Engineer: The binder covers a surface of loops and neighbouring strands on N(4)-acetylcytidine amidohydrolase from Vibrio cholerae serotype O1.

The target sequence is: MSISTQITFFEFLTPLVASGQKTITIRDKSESHYVPGTRVEVFTLETQRKVCEIDILAVEPLKFDEINEFHAEQEAIELPKLKALIQEIYPNIDELYVITYQLAK

The starting antibody Fv is: VH: QVQLVQSGAEVKKPGASVKVSCKAFGYTFAEDNLHWVRQAPGQGLEWVGWIHIKLNVKNYAQKFQGRVTMTRDTSISTAYMELSRLRSDDTAVYYCARSDKDRRALVIWGQGTMVTVSS VL: DIQMTQSPSSVSASVGDRVTIACRASESIDNYLNWYQQRPGKAPQLLIYAASTLASGVPSRFSGSGSGTDFTLTINSLQPEDFATYYCQQSYVTPWTFGGGTKLEIK

Backbone model:
């Protein structure tokens, strides 16, 4: 399985990624093939514009029902809105993955 | 084998609409994105737009905004491009093409669909 | 939108020759530059992505170089099957845009 070197975010989230406020992203299994210790390029989803680079720190399983205020803080979004967004993107999903990252230097 | 198979040639009158299909084989349809590129006879390549299959997110070139709609049906691994209010200068071969995020390139192309717009 | 300018628009060369095709972007696109080959009557095929990385199955006589705004496709030891039109294309930002193409004719 090849190592992913690029990641996309909805455009409205990219300022939060680029500022370092948003330090995790929650994805389904098909977007979980990131490797801790690798550098990944960040693009906007809608316009495919390069935003910044991040270093992957961890990839860990997470059940939808386990999403809490700690995740909401790291996502830089209020918990009810975070859960609603995840359900909109991944309807009826139970198993997710938390990808933890930091801005690359 | 990975391939994209497009619907057959279309002949349309000015003002009509056309809907071209692009069916994917040999890979998980929802894991990549589809682009549409056209080529008028004897001319170069022109990007029309793309659709993110999983998220149903679309982006169209400015000149097609308001006339093009890109959709997909994941249950049959098929994407569609509909172009409305056709004009004679819309006469072209329309290609669908698959990209992946790591290469940022059009890796697999359909065979093309000729759309002829004439009065 | 980012404009891509290719030169020359056409070239004739003999089997065994070296051919160089240039592509210039109207602003920096880092290395997000792809090359496609289109044989007559066929869909384009990816040759090179990320400016210099050969796509799977592409013969080593093809090479790409450049970054920023100036890019080159080189074909060493031209073969009869290389007659085609070649397009550069930037994938830096949407809309993805193509060069005007270079038609290669082999004598």
């Amino acid at each position: 399985m090849s190592i992913s070197t690029q990641i996309t975010f909805f455009e409205f989230l990219t300022p939060l990624v680029a500022s370092g406020q948003k330090t995790i992203t929650i994805r389904d299994k098909s977007e979980s093939h990131y490797v801790p210790g690798t550098r990944v390029e960040v693009f906007t989803l809608e316009t495919q514009r390069k935003v910044c680079e991040i270093d992957i720190l961890a990839v860990e399983p997470l059940k939808f029902d386990e999403i809490n205020e700690f995740h909401a803080e790291q996502e830089a979004i209020e918990l009810p809105k975070l859960k609603a967004l995840i359900q909109e993107i991944y309807p009826n999903i139970d198993e997710l993955y938390v990808i933890t990252y930091q801005l690359a230097k | 084998q990975v391939q994209l198979v497009q619907s057959g040639a279309e002949v349309k009158k000015p003002g009509a609409s056309v809907k071209v299909s692009c069916k994917a084989f040999g890979y998980t349809f929802a894991e990549d994105n589809l682009h549409w590129v056209r080529q008028a006879p004897g001319q170069g390549l022109e990007w029309v737009g793309w659709i993110h299959i999983k998220l149903n997110v679309k982006n169209y070139a400015q000149k097609f905004q308001g006339r093009v709609t890109m959709t997909r049906d994941t249950s049959i691994s098929t994407a569609y491009m509909e172009l409305s209010r056709l004009r004679s200068d819309d006469t072209a071969v329309y290609y669908c093409a698959r990209s992946d995020k790591d290469r940022r390139a059009l890796v697999i192309w359909g065979q093309g669909t000729m759309v002829t717009v004439s009065s | 939108d980012i404009q891509m300018t290719q030169s020359p628009s056409s070239v004739s060369a003999s089997v065994g020759d070296r051919v160089t095709i240039a592509c210039r972007a109207s602003e920096s696109i880092d290395n997000y530059l792809n090359w496609y080959q289109q044989r007559p009557g066929k869909a384009p095929q990816l040759l090179i992505y990320a400016a210099s990385t050969l796509a799977s199955g592409v013969p080593s006589r093809f090479s790409g170089s450049g970054s920023g705004t100036d890019f080159t496709l080189t074909i060493n030891s031209l073969q009869p099957e290389d007659f085609a039109t070649y397009y550069c294309q930037q994938s830096y930002v949407t809309p993805w845009t193509f060069g005007g193409g270079t038609k290669l004719e082999i004598k």

Analyst: Every structure and binding effect here is computed, not measured. H: and L: mark the binder's heavy and light chains, each numbered sequentially, and unprefixed residues are the target's. The baseline is the best design so far.

Engineer: Is L:Thr94Phe, in CDR-L3, expected to enhance or reduce affinity?

Analyst: It is expected to enhance it greatly, and becomes the baseline. The ring gives up threonine's side-chain hydrogen bond to Thr47, keeps the backbone one, and extends the packing from Thr47 and Gln48 to Glu46. It probably covers this loop better.

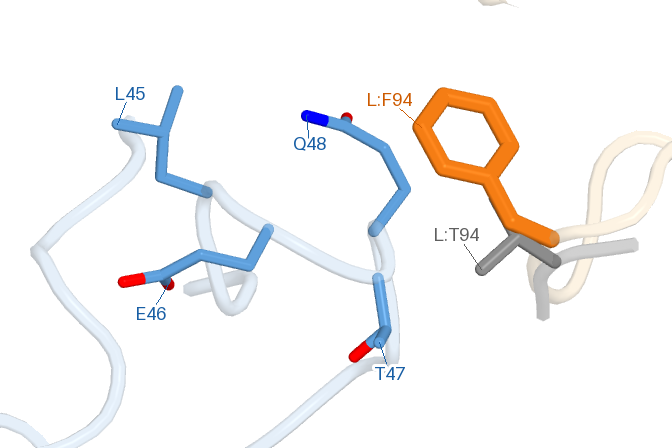
L:Thr94Phe beside Leu45 to Gln48, with the old side chain gray, the new orange and target residues blue. In every panel, a dashed line is a polar contact in that particular model; the description keeps to bonds found in a majority of the models.

Engineer: Would H:Leu55Met, H:Asn59Lys, H:Arg104Leu and L:Phe94Val together outcompete the baseline?

Analyst: No, they would plausibly lose badly. No reliable pose emerges, so the cause is unclear, though leucine cannot reproduce the hydrogen bonds from H:Arg104 to Gln48.

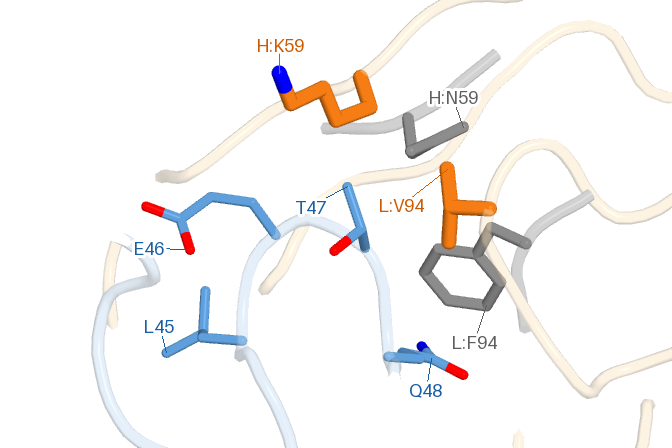
L:Phe94Val and H:Asn59Lys beside Leu45 to Gln48.

Engineer: Do H:His52Ile, L:Tyr92Ser and L:Val93Ala improve binding?

Analyst: No, predicted binding worsens. H:Ile52 still rests on Leu45 and L:Ser92 stays peripheral, while the smaller L:Ala93 keeps Arg49 but loses Thr47. Their effects cannot be separated.

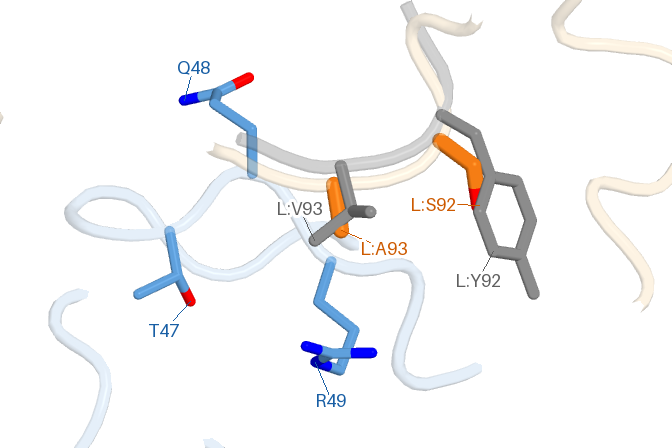
L:Val93Ala and L:Tyr92Ser beside Thr47 to Arg49.

Engineer: True or false: H:Val57Ile, in CDR-H2, loosens binding.

Analyst: False; modelled binding is roughly equal, so the baseline stays. Isoleucine settles against Phe10 and Leu45, which valine only grazes, but H:Leu55 loses Leu45, perhaps offsetting that.

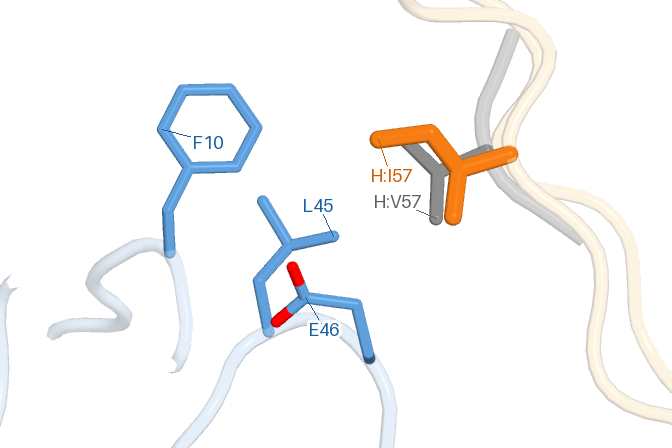
H:Val57Ile beside Phe10, Leu45 and Glu46.

Engineer: What happens with H:Lys101Glu, in CDR-H3?

Analyst: Predicted binding stays put. Lysine hardly engages the target, whereas glutamate hydrogen-bonds to Thr8 and, through its backbone, Gln6. Meanwhile H:Asp102 trades bonds with Thr5 and Gln6 for Ser4.

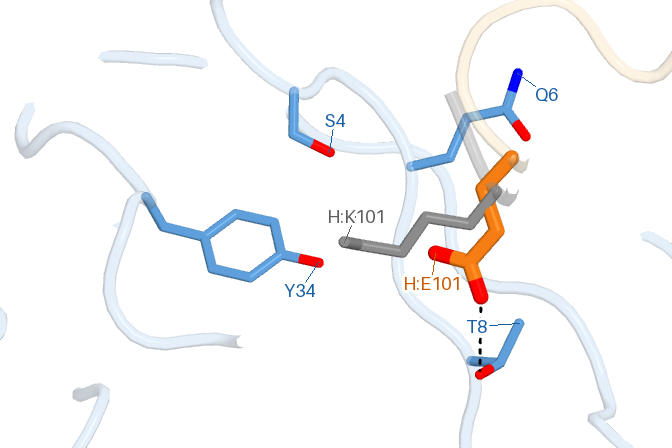
H:Lys101Glu among Ser4, Gln6, Thr8 and Tyr34.

Engineer: Should H:Trp50Met, H:His52Trp and H:Arg104His raise or lower affinity?

Analyst: They are expected to lower it sharply. The original aromatics lie against Leu45, and the arginine spans Gln6, Phe43 and Gln48. The variant cannot be placed confidently, so its contacts are unknown.

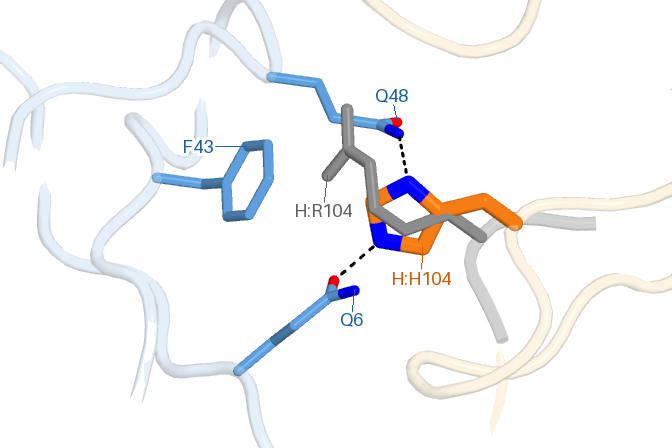
H:Arg104His with Gln6, Phe43 and Gln48.

Engineer: Would H:Trp50Val, H:Asn59Ser, H:Arg104Glu and L:Val93Trp beat the baseline?

Analyst: No, they are predicted to lose heavily, again without a dependable pose. All four original residues touch the stretch from Leu45 to Arg49. Replacing H:Arg104 is common to every unplaced variant, which implicates it without isolating it.

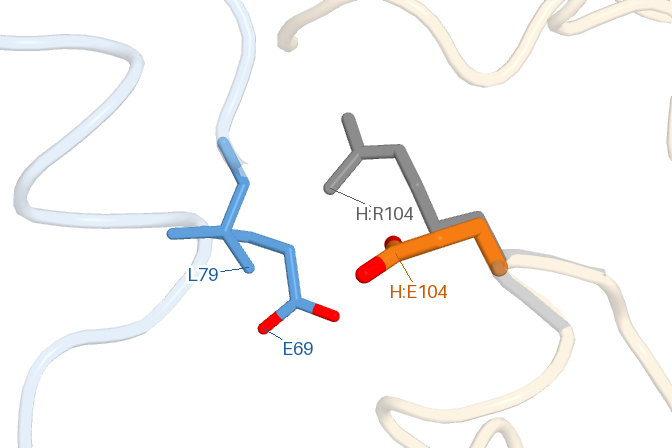
H:Arg104Glu with Glu69 and Leu79, the old binder laid onto the new pose.

Engineer: Do H:Trp50Val, H:Lys54Asn and H:Val57Lys, all in CDR-H2, help?

Analyst: No, computed binding is worse. H:Lys57 lies along Phe10 and Leu45, but H:Val50 no longer reaches Leu45. H:Asn54 bonds to the Ile89 backbone instead of salt-bridging Asp28 and hydrogen-bonding Ser30.

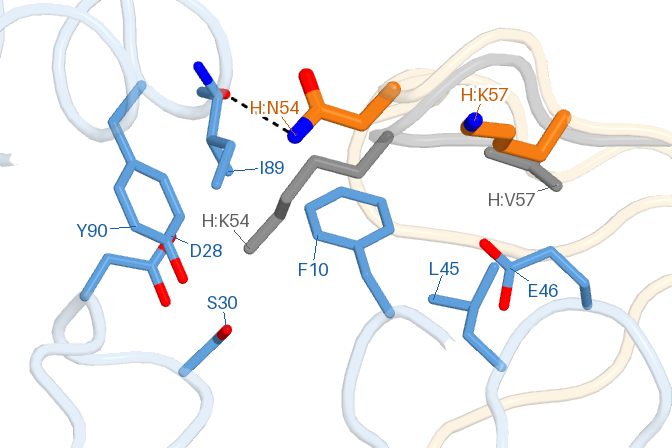
H:Val57Lys and H:Lys54Asn among Phe10, Asp28, Ser30, Leu45 and Ile89.

Engineer: True or false: H:Ala30Ile, H:Glu31Asp and L:Val93Glu weaken binding.

Analyst: False; predicted binding is about equal. Position H:30 has no steady contact either way, the shorter H:Asp31 leaves Ser30, and L:Glu93 keeps Arg49 but not Thr47. The H:Lys54 bridge to Asp28 also disappears, so it may be dispensable.

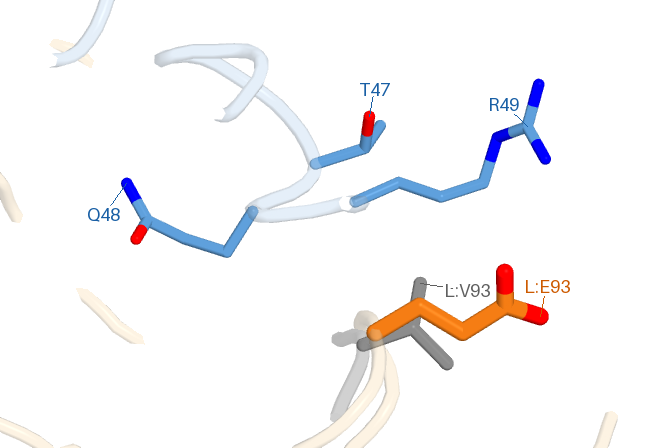
L:Val93Glu beside Thr47 to Arg49.

Engineer: What follows from H:Lys54Tyr, H:Leu55Met, H:Val57Tyr and H:Asn59Tyr?

Analyst: Predicted binding falls steeply. The first three add packing on Tyr90, Ile89 and Glu46 respectively. However, the Asp28 salt bridge becomes a hydrogen bond, H:Tyr59 loses asparagine's bond to the Glu46 backbone, and H:Trp50 leaves Leu45. This may be too much bulk for CDR-H2.

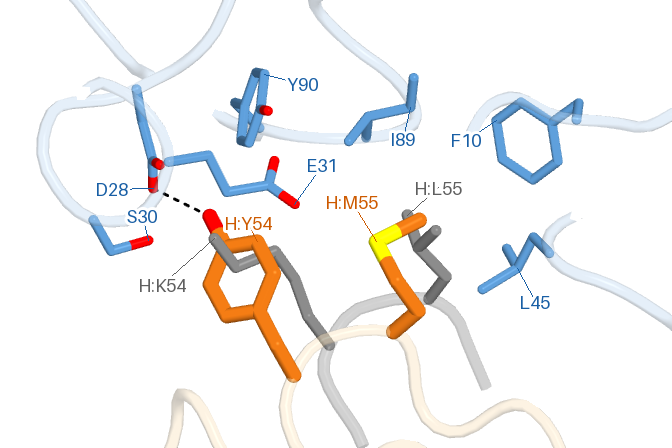
H:Lys54Tyr and H:Leu55Met among Phe10, Asp28, Leu45, Ile89 and Tyr90.

Engineer: Is L:Val93Glu alone expected to enhance or reduce affinity?

Analyst: It is expected to do neither. Valine's packing on Thr47 and Arg49 fades to glancing contact, and despite the opposite charges, no salt bridge forms with Arg49.

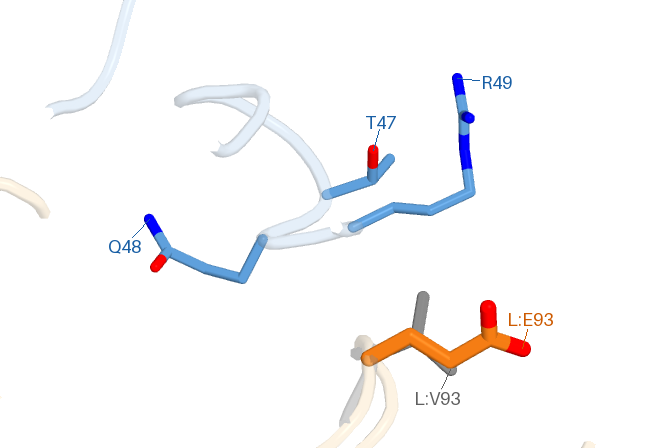
L:Val93Glu with Thr47, Gln48 and Arg49.

Engineer: Would L:Phe94Met outcompete the baseline?

Analyst: No, it is predicted to lose. Methionine keeps the backbone bond and the packing on Thr47 and Gln48, but misses Glu46. A flat, rigid ring seems to suit this loop better than a flexible chain.

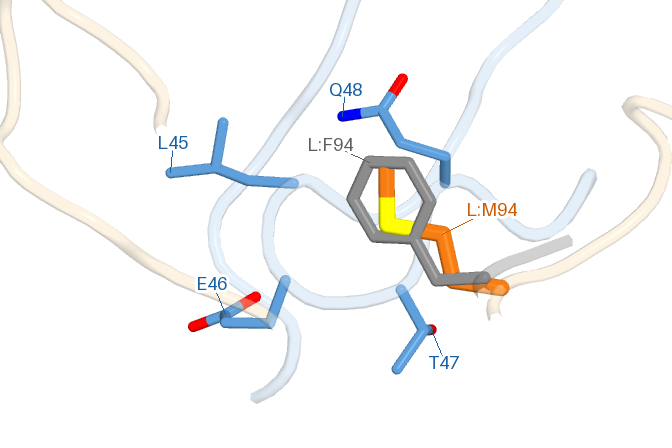
L:Phe94Met beside Leu45 to Gln48.

Engineer: Do H:Asn33Asp, L:Asp30Glu, L:Tyr92Ser and L:Val93Glu improve binding?

Analyst: Yes, predicted binding improves, and all four carry forward. In CDR-L1, the longer L:Glu30 salt-bridges Lys50, despite nearby Glu41, where aspartate has no steady contact. L:Glu93 now pairs with Arg49, L:Ser92 remains marginal, and position H:33 stays unengaged. Charge pairing is a plausible explanation, though no substitution earns sole credit.

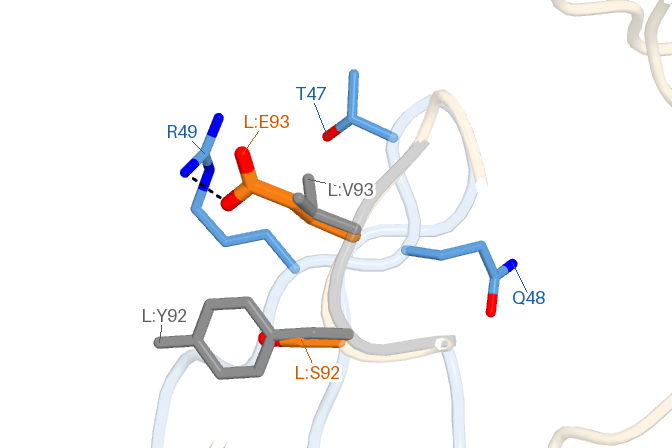
L:Val93Glu and L:Tyr92Ser beside Thr47 to Arg49.

Engineer: True or false: H:Leu55Phe, H:Lys101His, H:Arg104Asn and L:Ser92Thr loosen binding.

Analyst: True, modelled binding is weaker. H:Phe55 adds Leu45 and Tyr90, H:His101 makes a backbone bond to Gln6, and L:Thr92 changes little. But H:Asn104 bonds only to Gln6, probably being too short to reach Phe43 and Gln48 as arginine does.

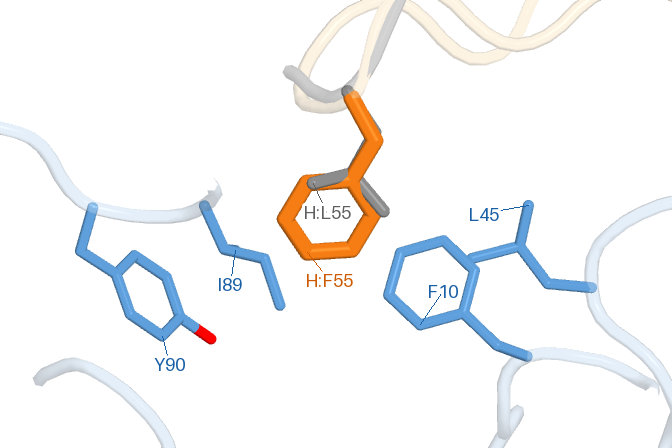
H:Leu55Phe among Phe10, Leu45, Ile89 and Tyr90.

Engineer: What happens with H:Lys101Asn, H:Asp102Ser, L:Ser92Tyr and L:Glu93Asn?

Analyst: Predicted binding decreases greatly. H:Ser102 loses aspartate's hydrogen bonds to Thr5 and Gln6, and neutral L:Asn93 loses the Arg49 salt bridge. A backbone bond from H:Asn101 to Gln6 and light contact by L:Tyr92 apparently cannot compensate.

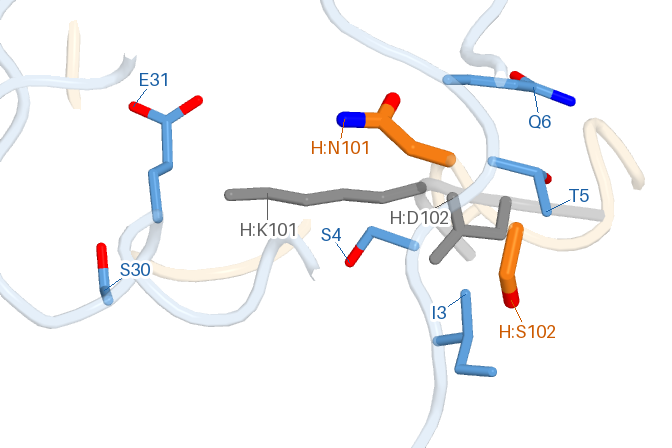
H:Asp102Ser and H:Lys101Asn with Ile3 to Gln6, Ser30 and Glu31.

Engineer: Should L:Ser92Asp, L:Glu93Ile and L:Phe94Leu raise or lower affinity?

Analyst: They are expected to lower it sharply. L:Asp92 takes over the Arg49 salt bridge, L:Ile93 adds Thr47, and L:Leu94 keeps the ring's partners, so local contacts do not explain it. Elsewhere, H:Asp102 loses its bonds to Thr5.

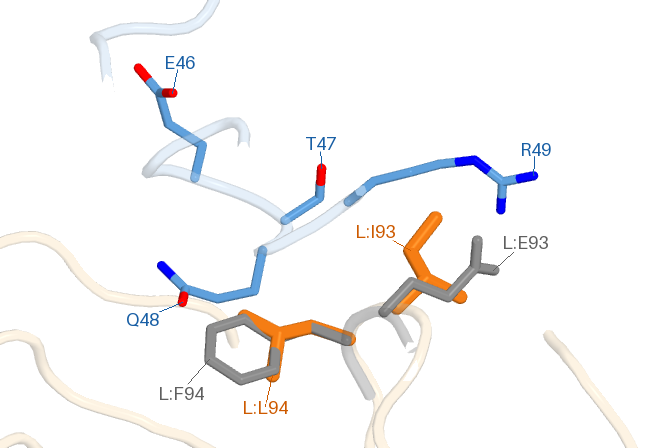
L:Phe94Leu and L:Glu93Ile beside Glu46 to Arg49.

Engineer: Would H:Val57Ile, H:Asp102Asn and L:Asn31Lys beat the baseline?

Analyst: Yes, they are predicted to win narrowly, and all three carry forward. H:Asn102 keeps bonds to Thr5 and Gln6, adds one to the Ile3 backbone, and rests on Ser4. L:Lys31 salt-bridges Glu41 from a previously unengaged position, and H:Ile57 shifts from Leu45 to Phe10. That last substitution is neutral alone on an earlier baseline, so the others are likelier contributors.

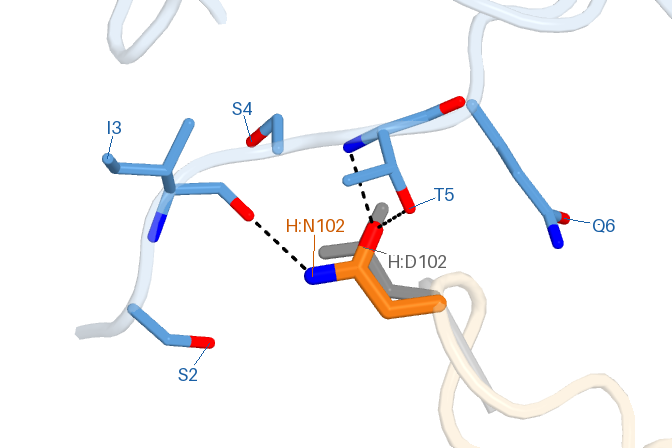
H:Asp102Asn beside Ser2 to Gln6.

Engineer: Do H:Lys54Gln, H:Asn102Leu, L:Glu30Gln and L:Glu93Asn help?

Analyst: No, computed binding is far worse. L:Asn93 still touches Arg49, but the salt bridges to Asp28, Lys50 and Glu41 vanish. Nonpolar H:Leu102 merely leans on Ser2 and Ser4, without asparagine's hydrogen bonds.

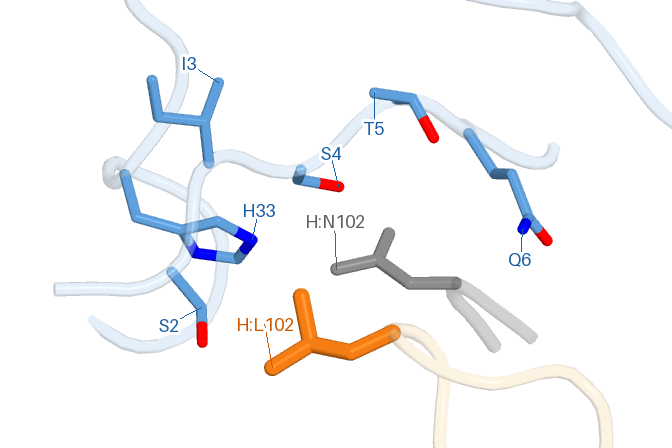
H:Asn102Leu with Ser2 to Gln6 and His33.

Engineer: True or false: H:Asn59Tyr, H:Asn102His, L:Glu93His and L:Phe94Lys weaken binding.

Analyst: True, predicted binding is much weaker. H:Tyr59 loses the Glu46 backbone bond, H:His102 the N-terminal hydrogen bonds, and L:Lys94 the packing on Thr47 and Gln48. H:Arg104 also stops bonding to Gln48. New bonds from L:His93 to Arg49 and L:Lys94 to the Leu45 backbone seem insufficient.

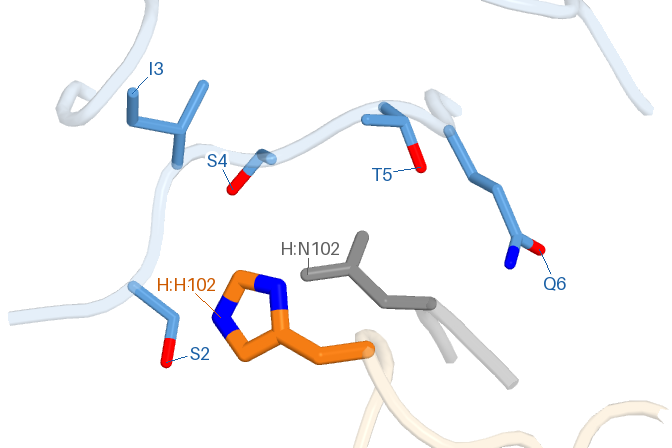
H:Asn102His beside Ser2 to Gln6.

Engineer: Which design is best overall?

Analyst: The one carrying H:Asn33Asp, H:Val57Ile, H:Asp102Asn, L:Asp30Glu, L:Asn31Lys, L:Tyr92Ser, L:Val93Glu and L:Thr94Phe. It is predicted to bind far better than the start, with a confidently modelled interface.

Its sequence is: VH: QVQLVQSGAEVKKPGASVKVSCKAFGYTFAEDDLHWVRQAPGQGLEWVGWIHIKLNIKNYAQKFQGRVTMTRDTSISTAYMELSRLRSDDTAVYYCARSDKNRRALVIWGQGTMVTVSS VL: DIQMTQSPSSVSASVGDRVTIACRASESIEKYLNWYQQRPGKAPQLLIYAASTLASGVPSRFSGSGSGTDFTLTINSLQPEDFATYYCQQSSEFPWTFGGGTKLEIK

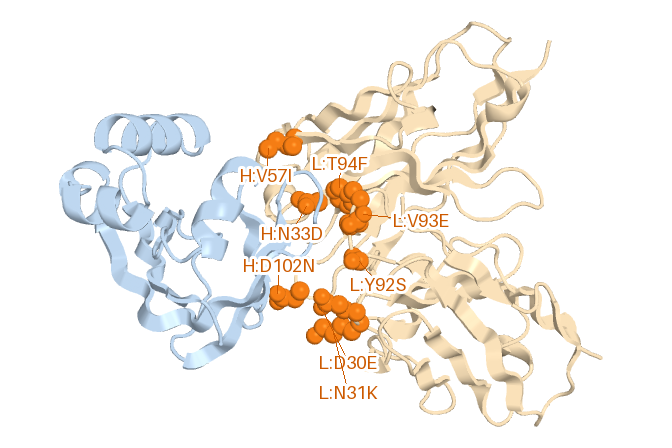
The final complex, target pale blue and binder pale orange, with side chains changed from the start as orange spheres.

Engineer: What does this target want from a binder?

Analyst: The predictions most clearly favor phenylalanine at L:94, against Thr47 and Gln48, since single substitutions support it.

The rest is inferred from grouped changes. The predictions favor long, hydrogen-bonding H:Arg104 across Gln6, Phe43 and Gln48, asparagine or aspartate at H:102 for the N-terminal backbone, and H:Asn59 for the Glu46 backbone. They also favor complementary charges, with L:Glu30 facing Lys50, L:Lys31 facing Glu41 and, less certainly, H:Lys54 facing Asp28. H:Trp50 and H:His52 cover Leu45, while aliphatic side chains at H:55 and H:57 cover Phe10. Positions H:101 and L:93 tolerate some change.

The predictions argue against replacing H:Arg104, removing the L:94 ring, stripping hydrogen bonds from H:102, or crowding CDR-H2 with tyrosines.